# Pairing charges and covering leucines on a monooxygenase

How can a small protein cover exposed nonpolar side chains when acidic groups, which are costly to strip of water, lie among them? That is the problem at this largely helical site on an antibiotic biosynthesis monooxygenase from Algimonas. All structures and effects here come from a structural model and are plausible predictions that have not been checked by experiment.

Target: MYCIVYRFTLSQPSADTSARFIKTWSGITDYLKRECGALGSRLHQDDAGVFFAYAQWPSLAVFEASAEHDPKLDFVEMRLDWADLCEPSEVIFAGELLADLAGG

Starting 63-residue minibinder: RRRRIRRAVRRLARLTKARVREEGLPPVTRAELVELIYEVAEENGEDDEEAILELIEIVLNVN

This is the structural model for those sequences.
């Protein structure tokens, strides 16, 4: 399992843009699960209001292949909506899962 | 300027999706989407290759 942590900074932070970001991020995440083989993600927010996502993929190879998918136009629309809300994402960690004691 | 191009691509995506559905056309490929983005950029007077490539990355990247 390959895991990536992203940091997101909203271009114009507010309660409204945060709600819209969470909705748009959720739609994109659902699409990646259905169409690209993603295993899902968890969205977090710190005390400063910065968003972080912990994303999971079956492997690095599956993640890299997702960049070559033929995107549905709904995905294009969601990505453009996301770009209006958020600065370019930053990868702050990427690596293999070595142990999973959360799943029991 | 980049927002204007983003709005134009969003409009094109909606119109293309409707046409594909109504006419029973095959789904748009990645290569066709890239071609459409270049066409929209040209129509809106954008000749900065870096800005066009950034827009392509935004809509195709899964990050």
């Amino acid at each position: 399992m390959y895991c990536i942590v992203y940091r997101f900074t909203l271009s114009q932070p507010s309660a409204d843009t945060s709600a819209r970001f969470i909705k748009t991020w959720s739609g994109i995440t659902d699409y990646l699960k259905r169409e690209c083989g993603a295993l899902g993600s968890r969205l977090h927010q710190d005390d400063a209001g910065v968003f972080f996502a912990y994303a999971q993929w079956p492997s690095l190879a599956v993640f890299e292949a997702s960049a070559e998918h033929d995107p549905k136009l709904d995905f294009v629309e969601m990505r453009l909506d996301w770009a209006d809300l958020c600065e370019p994402s930053e990868v702050i960690f990427a690596g293999e899962l070595l142990a999973d004691l959360a799943g029991g | 300027r980049r927002r204007r191009i983003r709005r134009a691509v969003r409009r094109l995506a909606r119109l293309t999706k409707a046409r594909v559905r109504e006419e029973g056309l095959p789904p748009v490929t990645r290569a066709e989407l890239v071609e459409l983005i270049y066409e929209v950029a040209e129509e809106n007077g954008e000749d900065d290759e870096e800005a066009i490539l950034e827009l392509i990355e935004i809509v195709l990247n899964v990050n």

Each round mutates the binder and compares the result with the current lead, the best design so far.

## Round 1

Q: The binder's terminal Asn63 hydrogen-bonds to target Tyr6 and, through its backbone, to target Arg79. What does Asn63→Arg do?

A: The predicted effect is strongly positive, and this becomes the current lead. Arg63 keeps the backbone bond and trades Tyr6 for target Phe63. The binder shifts, and its Arg6 gains contacts with target Ser11, Cys86 and Glu87, so the benefit may come from the whole repositioning.

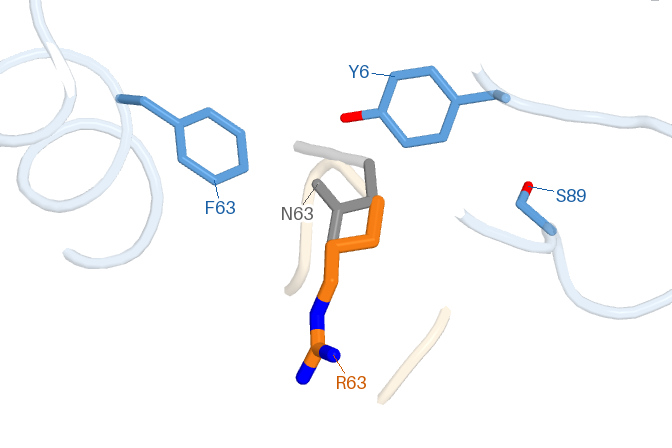
Asn63→Arg near target Tyr6, Phe63 and Ser89, with the old side chain gray, the new one orange and target residues blue. In every panel, a dashed line is a polar contact in that particular model; the discussion ignores those that don't recur across predictions.

## Round 2

Q: Loop residue Val28 grazes target Asp70 and Pro71. In helix 3, Ile58 rests on target Ala83 and bonds through its backbone to Arg79. How do Val28→Ile and Ile58→Thr fare?

A: The pair is computed to be highly unfavorable. Ile28 reaches target Leu73, but Thr58 leaves Ala83, and binder Leu55 and Val59 lose contacts. Helix 3 may sit less snugly, though neither mutation can be singled out.

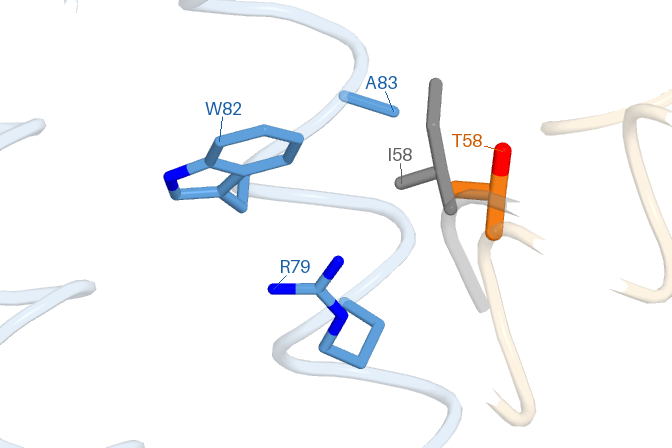
Ile58→Thr beside target Arg79, Trp82 and Ala83.

## Round 3

Q: In helix 1, Arg6 hydrogen-bonds to target Ser11, Ala83 and Cys86 and pairs with Glu87. Binder Arg21 skims target Glu77, while binder Leu60 skims Ala67 and Pro71. What follows from Arg6→Glu, Arg21→Phe and Leu60→Ile?

A: The predicted effect is severely negative, with no reliable bound arrangement. Repulsion between Glu6 and target Glu87 is a plausible cause, but the other mutations could contribute.

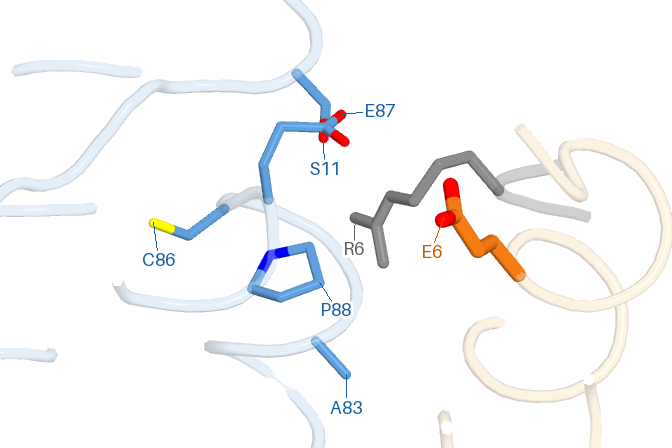
Arg6→Glu laid onto the earlier pose, near target Ser11, Cys86 and Glu87.

## Round 4

Q: Binder Arg2 lies lightly against target Glu87 and Pro88, binder Leu25 against Leu73, and binder Ile58 more firmly on Ala83. What about Arg2→Val, Leu25→Arg and Ile58→Leu?

A: Together they are computed to be unfavorable. Leu58 preserves the old contacts, while Val2 and Arg25 find no lasting partner. Losing a positive charge near Glu87 might matter, but the contacts leave the cause unclear.

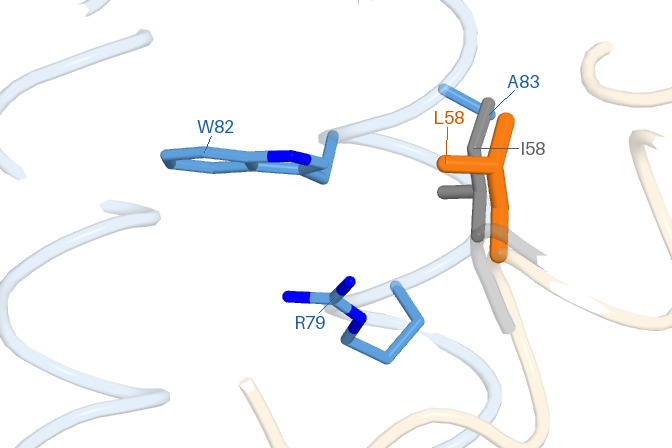
Ile58→Leu next to target Arg79, Trp82 and Ala83.

## Round 5

Q: Binder Val28 brushes target Asp70 and Pro71, and Leu55 in helix 3 covers target Leu80. How do Val28→His and Leu55→Asp turn out?

A: A large negative effect is predicted. His28 remains peripheral, while Asp55 largely lets go of Leu80. A carboxylate is poor cover for leucine, making Asp55 the likelier culprit.

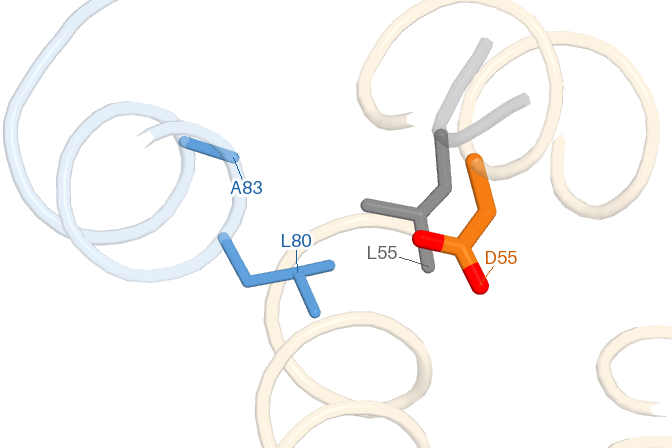
Leu55→Asp near target Leu80 and Ala83.

## Round 6

Q: Arg10 in helix 1 packs against target Asp84, forms a salt bridge with it and hydrogen-bonds to its backbone. What happens with Arg10→Asn?

A: This mutation alone is computed to be very unfavorable. Asn10 only grazes target Ser11, Ala83 and Asp84, apparently lacking the reach and charge to replace arginine.

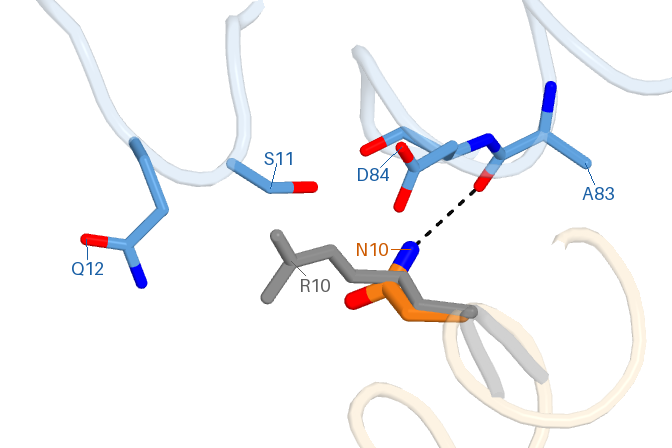
Arg10→Asn among target Ser11, Gln12, Ala83 and Asp84.

## Round 7

Q: With binder Arg10 gripping target Asp84 and binder Leu55 on Leu80, what comes of Arg10→Ser and Leu55→Phe?

A: The predicted effect is negative. Ser10 hydrogen-bonds to Asp84, and Phe55 spans target Leu80 and Ala83. That extra packing probably cannot repay the lost salt bridge.

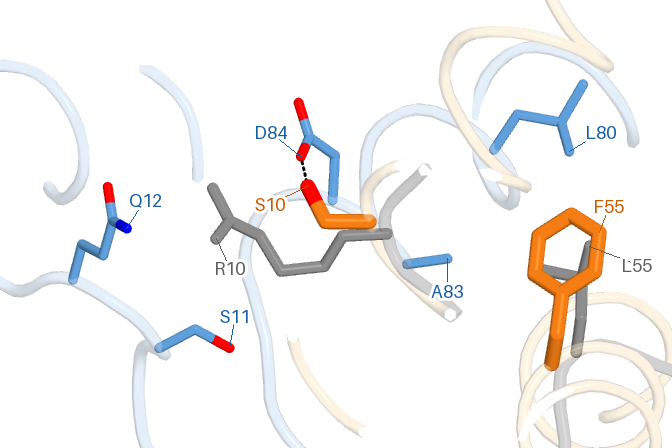
Arg10→Ser and Leu55→Phe with target Leu80, Ala83 and Asp84.

## Round 8

Q: Lys17 in helix 1 lies along target Leu80 and Asp81, forming a salt bridge with the latter. What is the result of Lys17→Arg?

A: Although the charge is conserved, the swap is computed to be strongly unfavorable. Arg17 pairs with target Glu77 and Asp81 but stops packing against Leu80 and Asp81. The fit of lysine's hydrocarbon stem may matter more than added charge pairing.

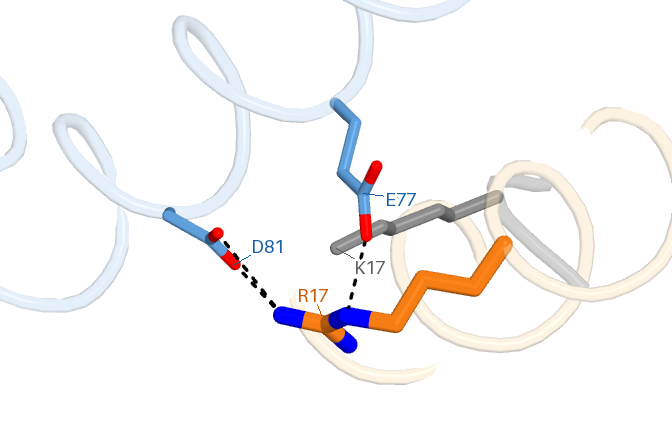
Lys17→Arg near target Glu77 and Asp81, with the old binder laid onto the new pose.

## Round 9

Q: Thr16 in helix 1 also touches target Leu80. How does Thr16→Ile compare?

A: Its predicted effect is negative. Ile16 still meets Leu80, but binder Leu55 loses that contact and binder Val59 leaves target Arg79. The larger side chain may crowd helix 3.

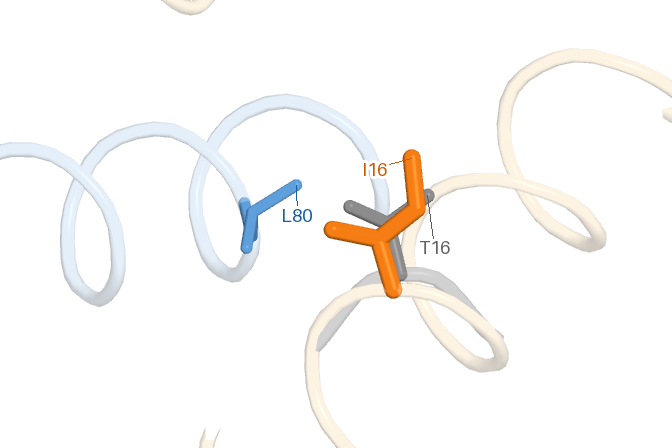
Thr16→Ile against target Leu80.

## Round 10

Q: Binder Arg10 pairs with target Asp84, and binder Leu55 shields Leu80. What do Arg10→Lys and Leu55→His produce?

A: They are computed to be deeply unfavorable, and the model cannot place the binder with confidence. Lysine has fewer hydrogen-bond donors than arginine, and histidine is more polar than leucine. Either could be responsible.

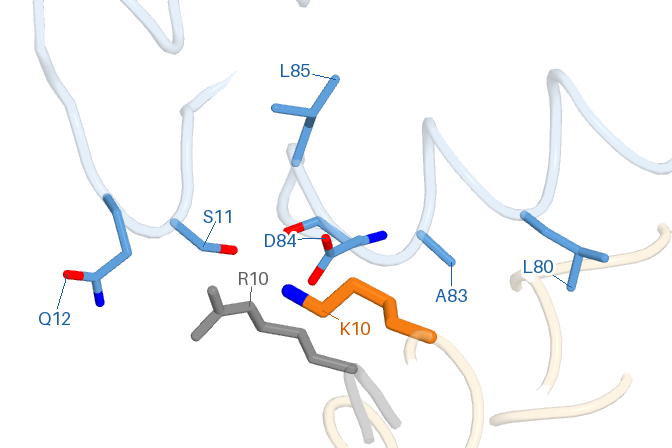
Arg10→Lys laid onto the earlier pose, near target Gln12, Ala83 and Asp84.

## Round 11

Q: Binder Ile58 contacts target Arg79 and Ala83, while Val62 in the binder's tail rests on target Leu32. How do Ile58→Thr and Val62→Gly fare?

A: The predicted effect is positive, and both mutations enter the current lead. Thr58 keeps the backbone bond to Arg79 and packs against target Trp82 and Ala83. Gly62 gives up Leu32, and binder Glu54 gains target Pro88. A more flexible tail may let helix 3 settle. Thr58 also appeared in round 2, so its value may depend on the accompanying mutation.

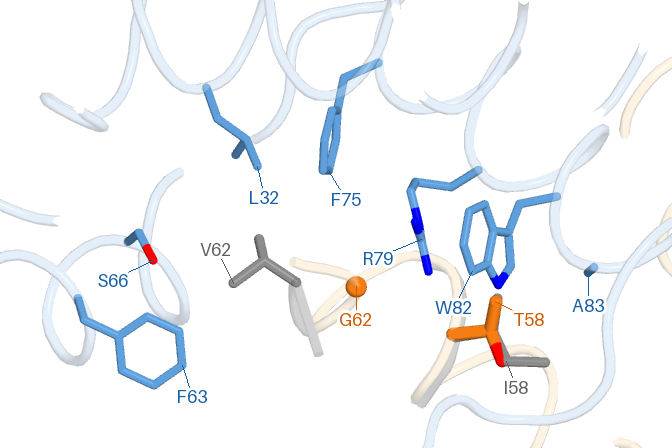
Ile58→Thr and Val62→Gly with target Leu32, Phe75, Arg79, Trp82 and Ala83.

## Round 12

Q: Val20 in helix 1 touches target Leu73, whereas Pro26 in a loop and Ala31 in helix 2 have no regular target partner. What about Val20→Ile, Pro26→Lys and Ala31→Glu?

A: The set is computed to be favorable and joins the current lead. Ile20 stays on Leu73, the new charges make no lasting target contact, and binder Arg30 now packs against target Asp70. Fuller coverage of Leu73 could help, but no mutation is tested alone.

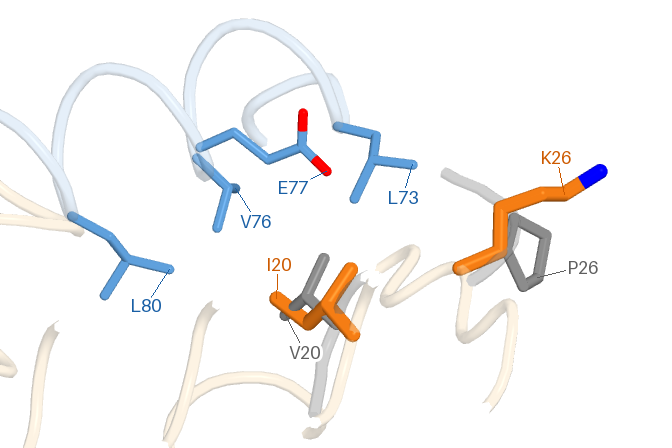
Val20→Ile and Pro26→Lys, with target Leu73, Val76, Glu77 and Leu80.

## Round 13

Q: Binder Thr16 sits on target Leu80, and binder Leu25 grazes Leu73. What follows from Thr16→Val and Leu25→Ile?

A: The predicted effect is neutral, so the current lead stands. Both contacts persist. Valine is close to threonine in size, supporting the idea that bulk was the problem in round 9.

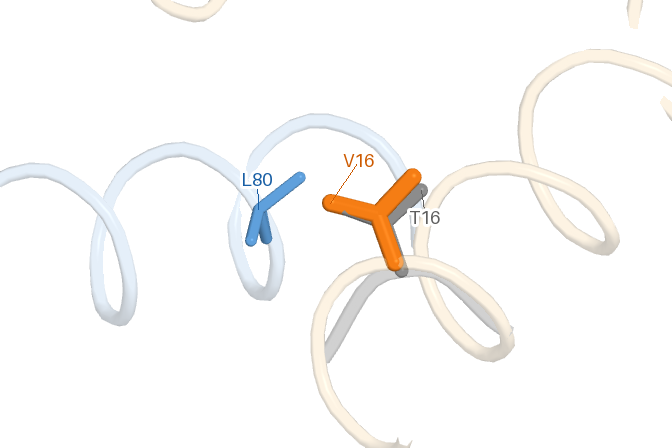
Thr16→Val beside target Leu80.

## Round 14

Q: Given binder Leu25's faint contact with target Leu73, what does Leu25→Ile do alone?

A: It is computed to make essentially no difference and is not kept. Ile25 has no consistent target contact, suggesting that this touch contributes little.

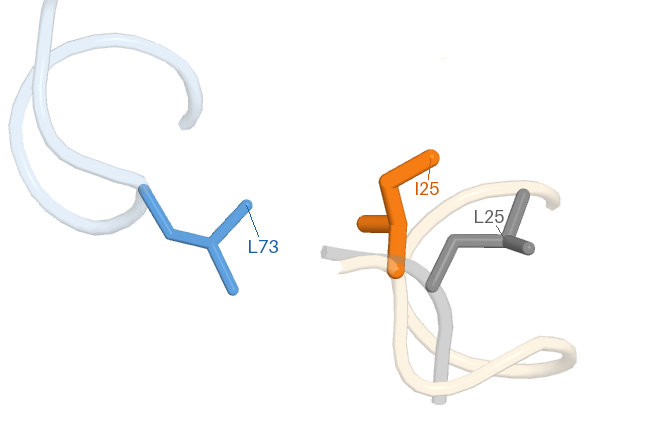
Leu25→Ile near target Leu73.

## Round 15

Q: Ala13 in helix 1 meets target Leu80. Arg30 in helix 2 hydrogen-bonds to the backbone of target Ala67 and His69, and both bonds to and packs against Asp70. How do Ala13→Ile and Arg30→Asn turn out?

A: The predicted effect is sharply negative. Asn30 loses the Ala67 bond and the Asp70 packing. Ile13 spreads onto target Ala83 and Asp84, while binder Arg10 and Arg14 lose contacts with Asp84. Crowding at 13 and shorter reach at 30 are both plausible causes.

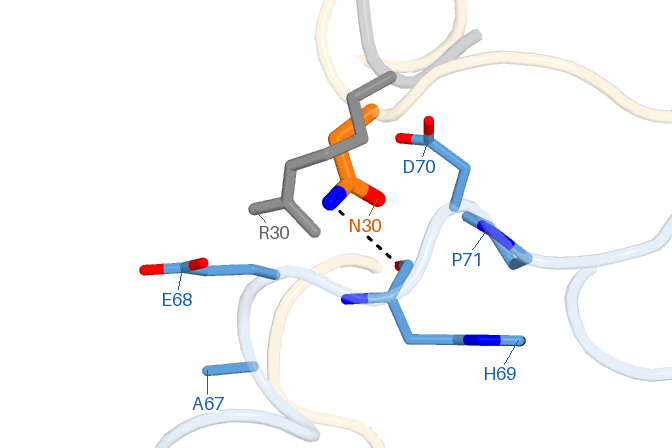
Arg30→Asn alongside target Ala67, His69 and Asp70.

## Round 16

Q: Arg3, Arg4 and Ile5 near the start of helix 1 make no sustained target contact. What comes of Arg3→Ala, Arg4→Glu and Ile5→Val?

A: The computed effect is negligible, and the current lead is unchanged. The new residues also stay clear of the target, which probably explains the tolerance.

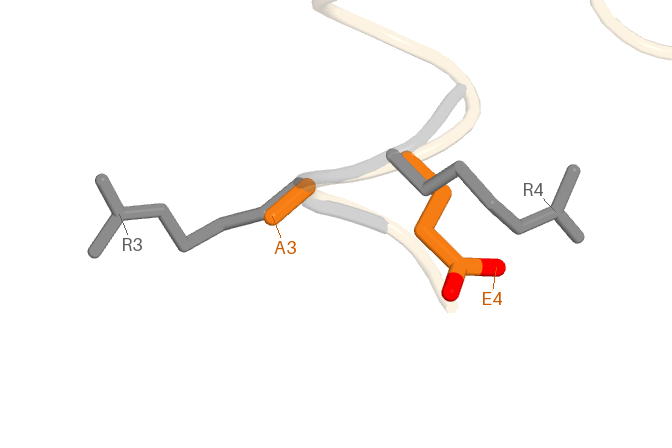
Arg3→Ala and Arg4→Glu, with no target residue close enough to draw.

## What this target wants

The best design comes from round 12 and carries Val20→Ile, Pro26→Lys, Ala31→Glu, Ile58→Thr, Val62→Gly and Asn63→Arg. It is computed to be far more favorable than the start, with a confidently predicted interface.

Final sequence: RRRRIRRAVRRLARLTKARIREEGLKPVTREELVELIYEVAEENGEDDEEAILELIETVLNGR

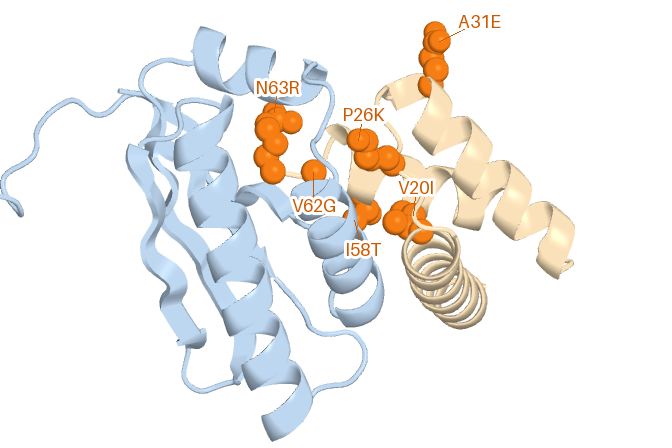
The final complex, with the target pale blue, the binder pale orange and side chains that differ from the start as orange spheres.

The predictions favor a positively charged face on helix 1. Binder Arg2 and Arg6 pair with target Glu87, Arg10 and Arg14 with Asp84, Lys17 with Asp81, and Arg21 with Glu77. Single mutations support arginine at 10 and lysine at 17 most directly.

They also favor close, uncrowded packing. Binder Ala13, Thr16, Leu55 and Val59 surround target Leu80, while binder Ile20 covers Leu73 and Leu33 covers Val76. Binder Arg30 reaches the target backbone from Ala67 to Asp70, and Thr58 holds target Arg79 through a backbone bond. A tail of Gly62 and Arg63 places that last arginine against target Phe63, Ser66 and Ala67.

The predictions argue against a short side chain at binder position 10, arginine at 17 and added bulk at 16. Less certainly, they discourage an acid at 6, polar residues at 55, and enlarging 13 while shortening 30.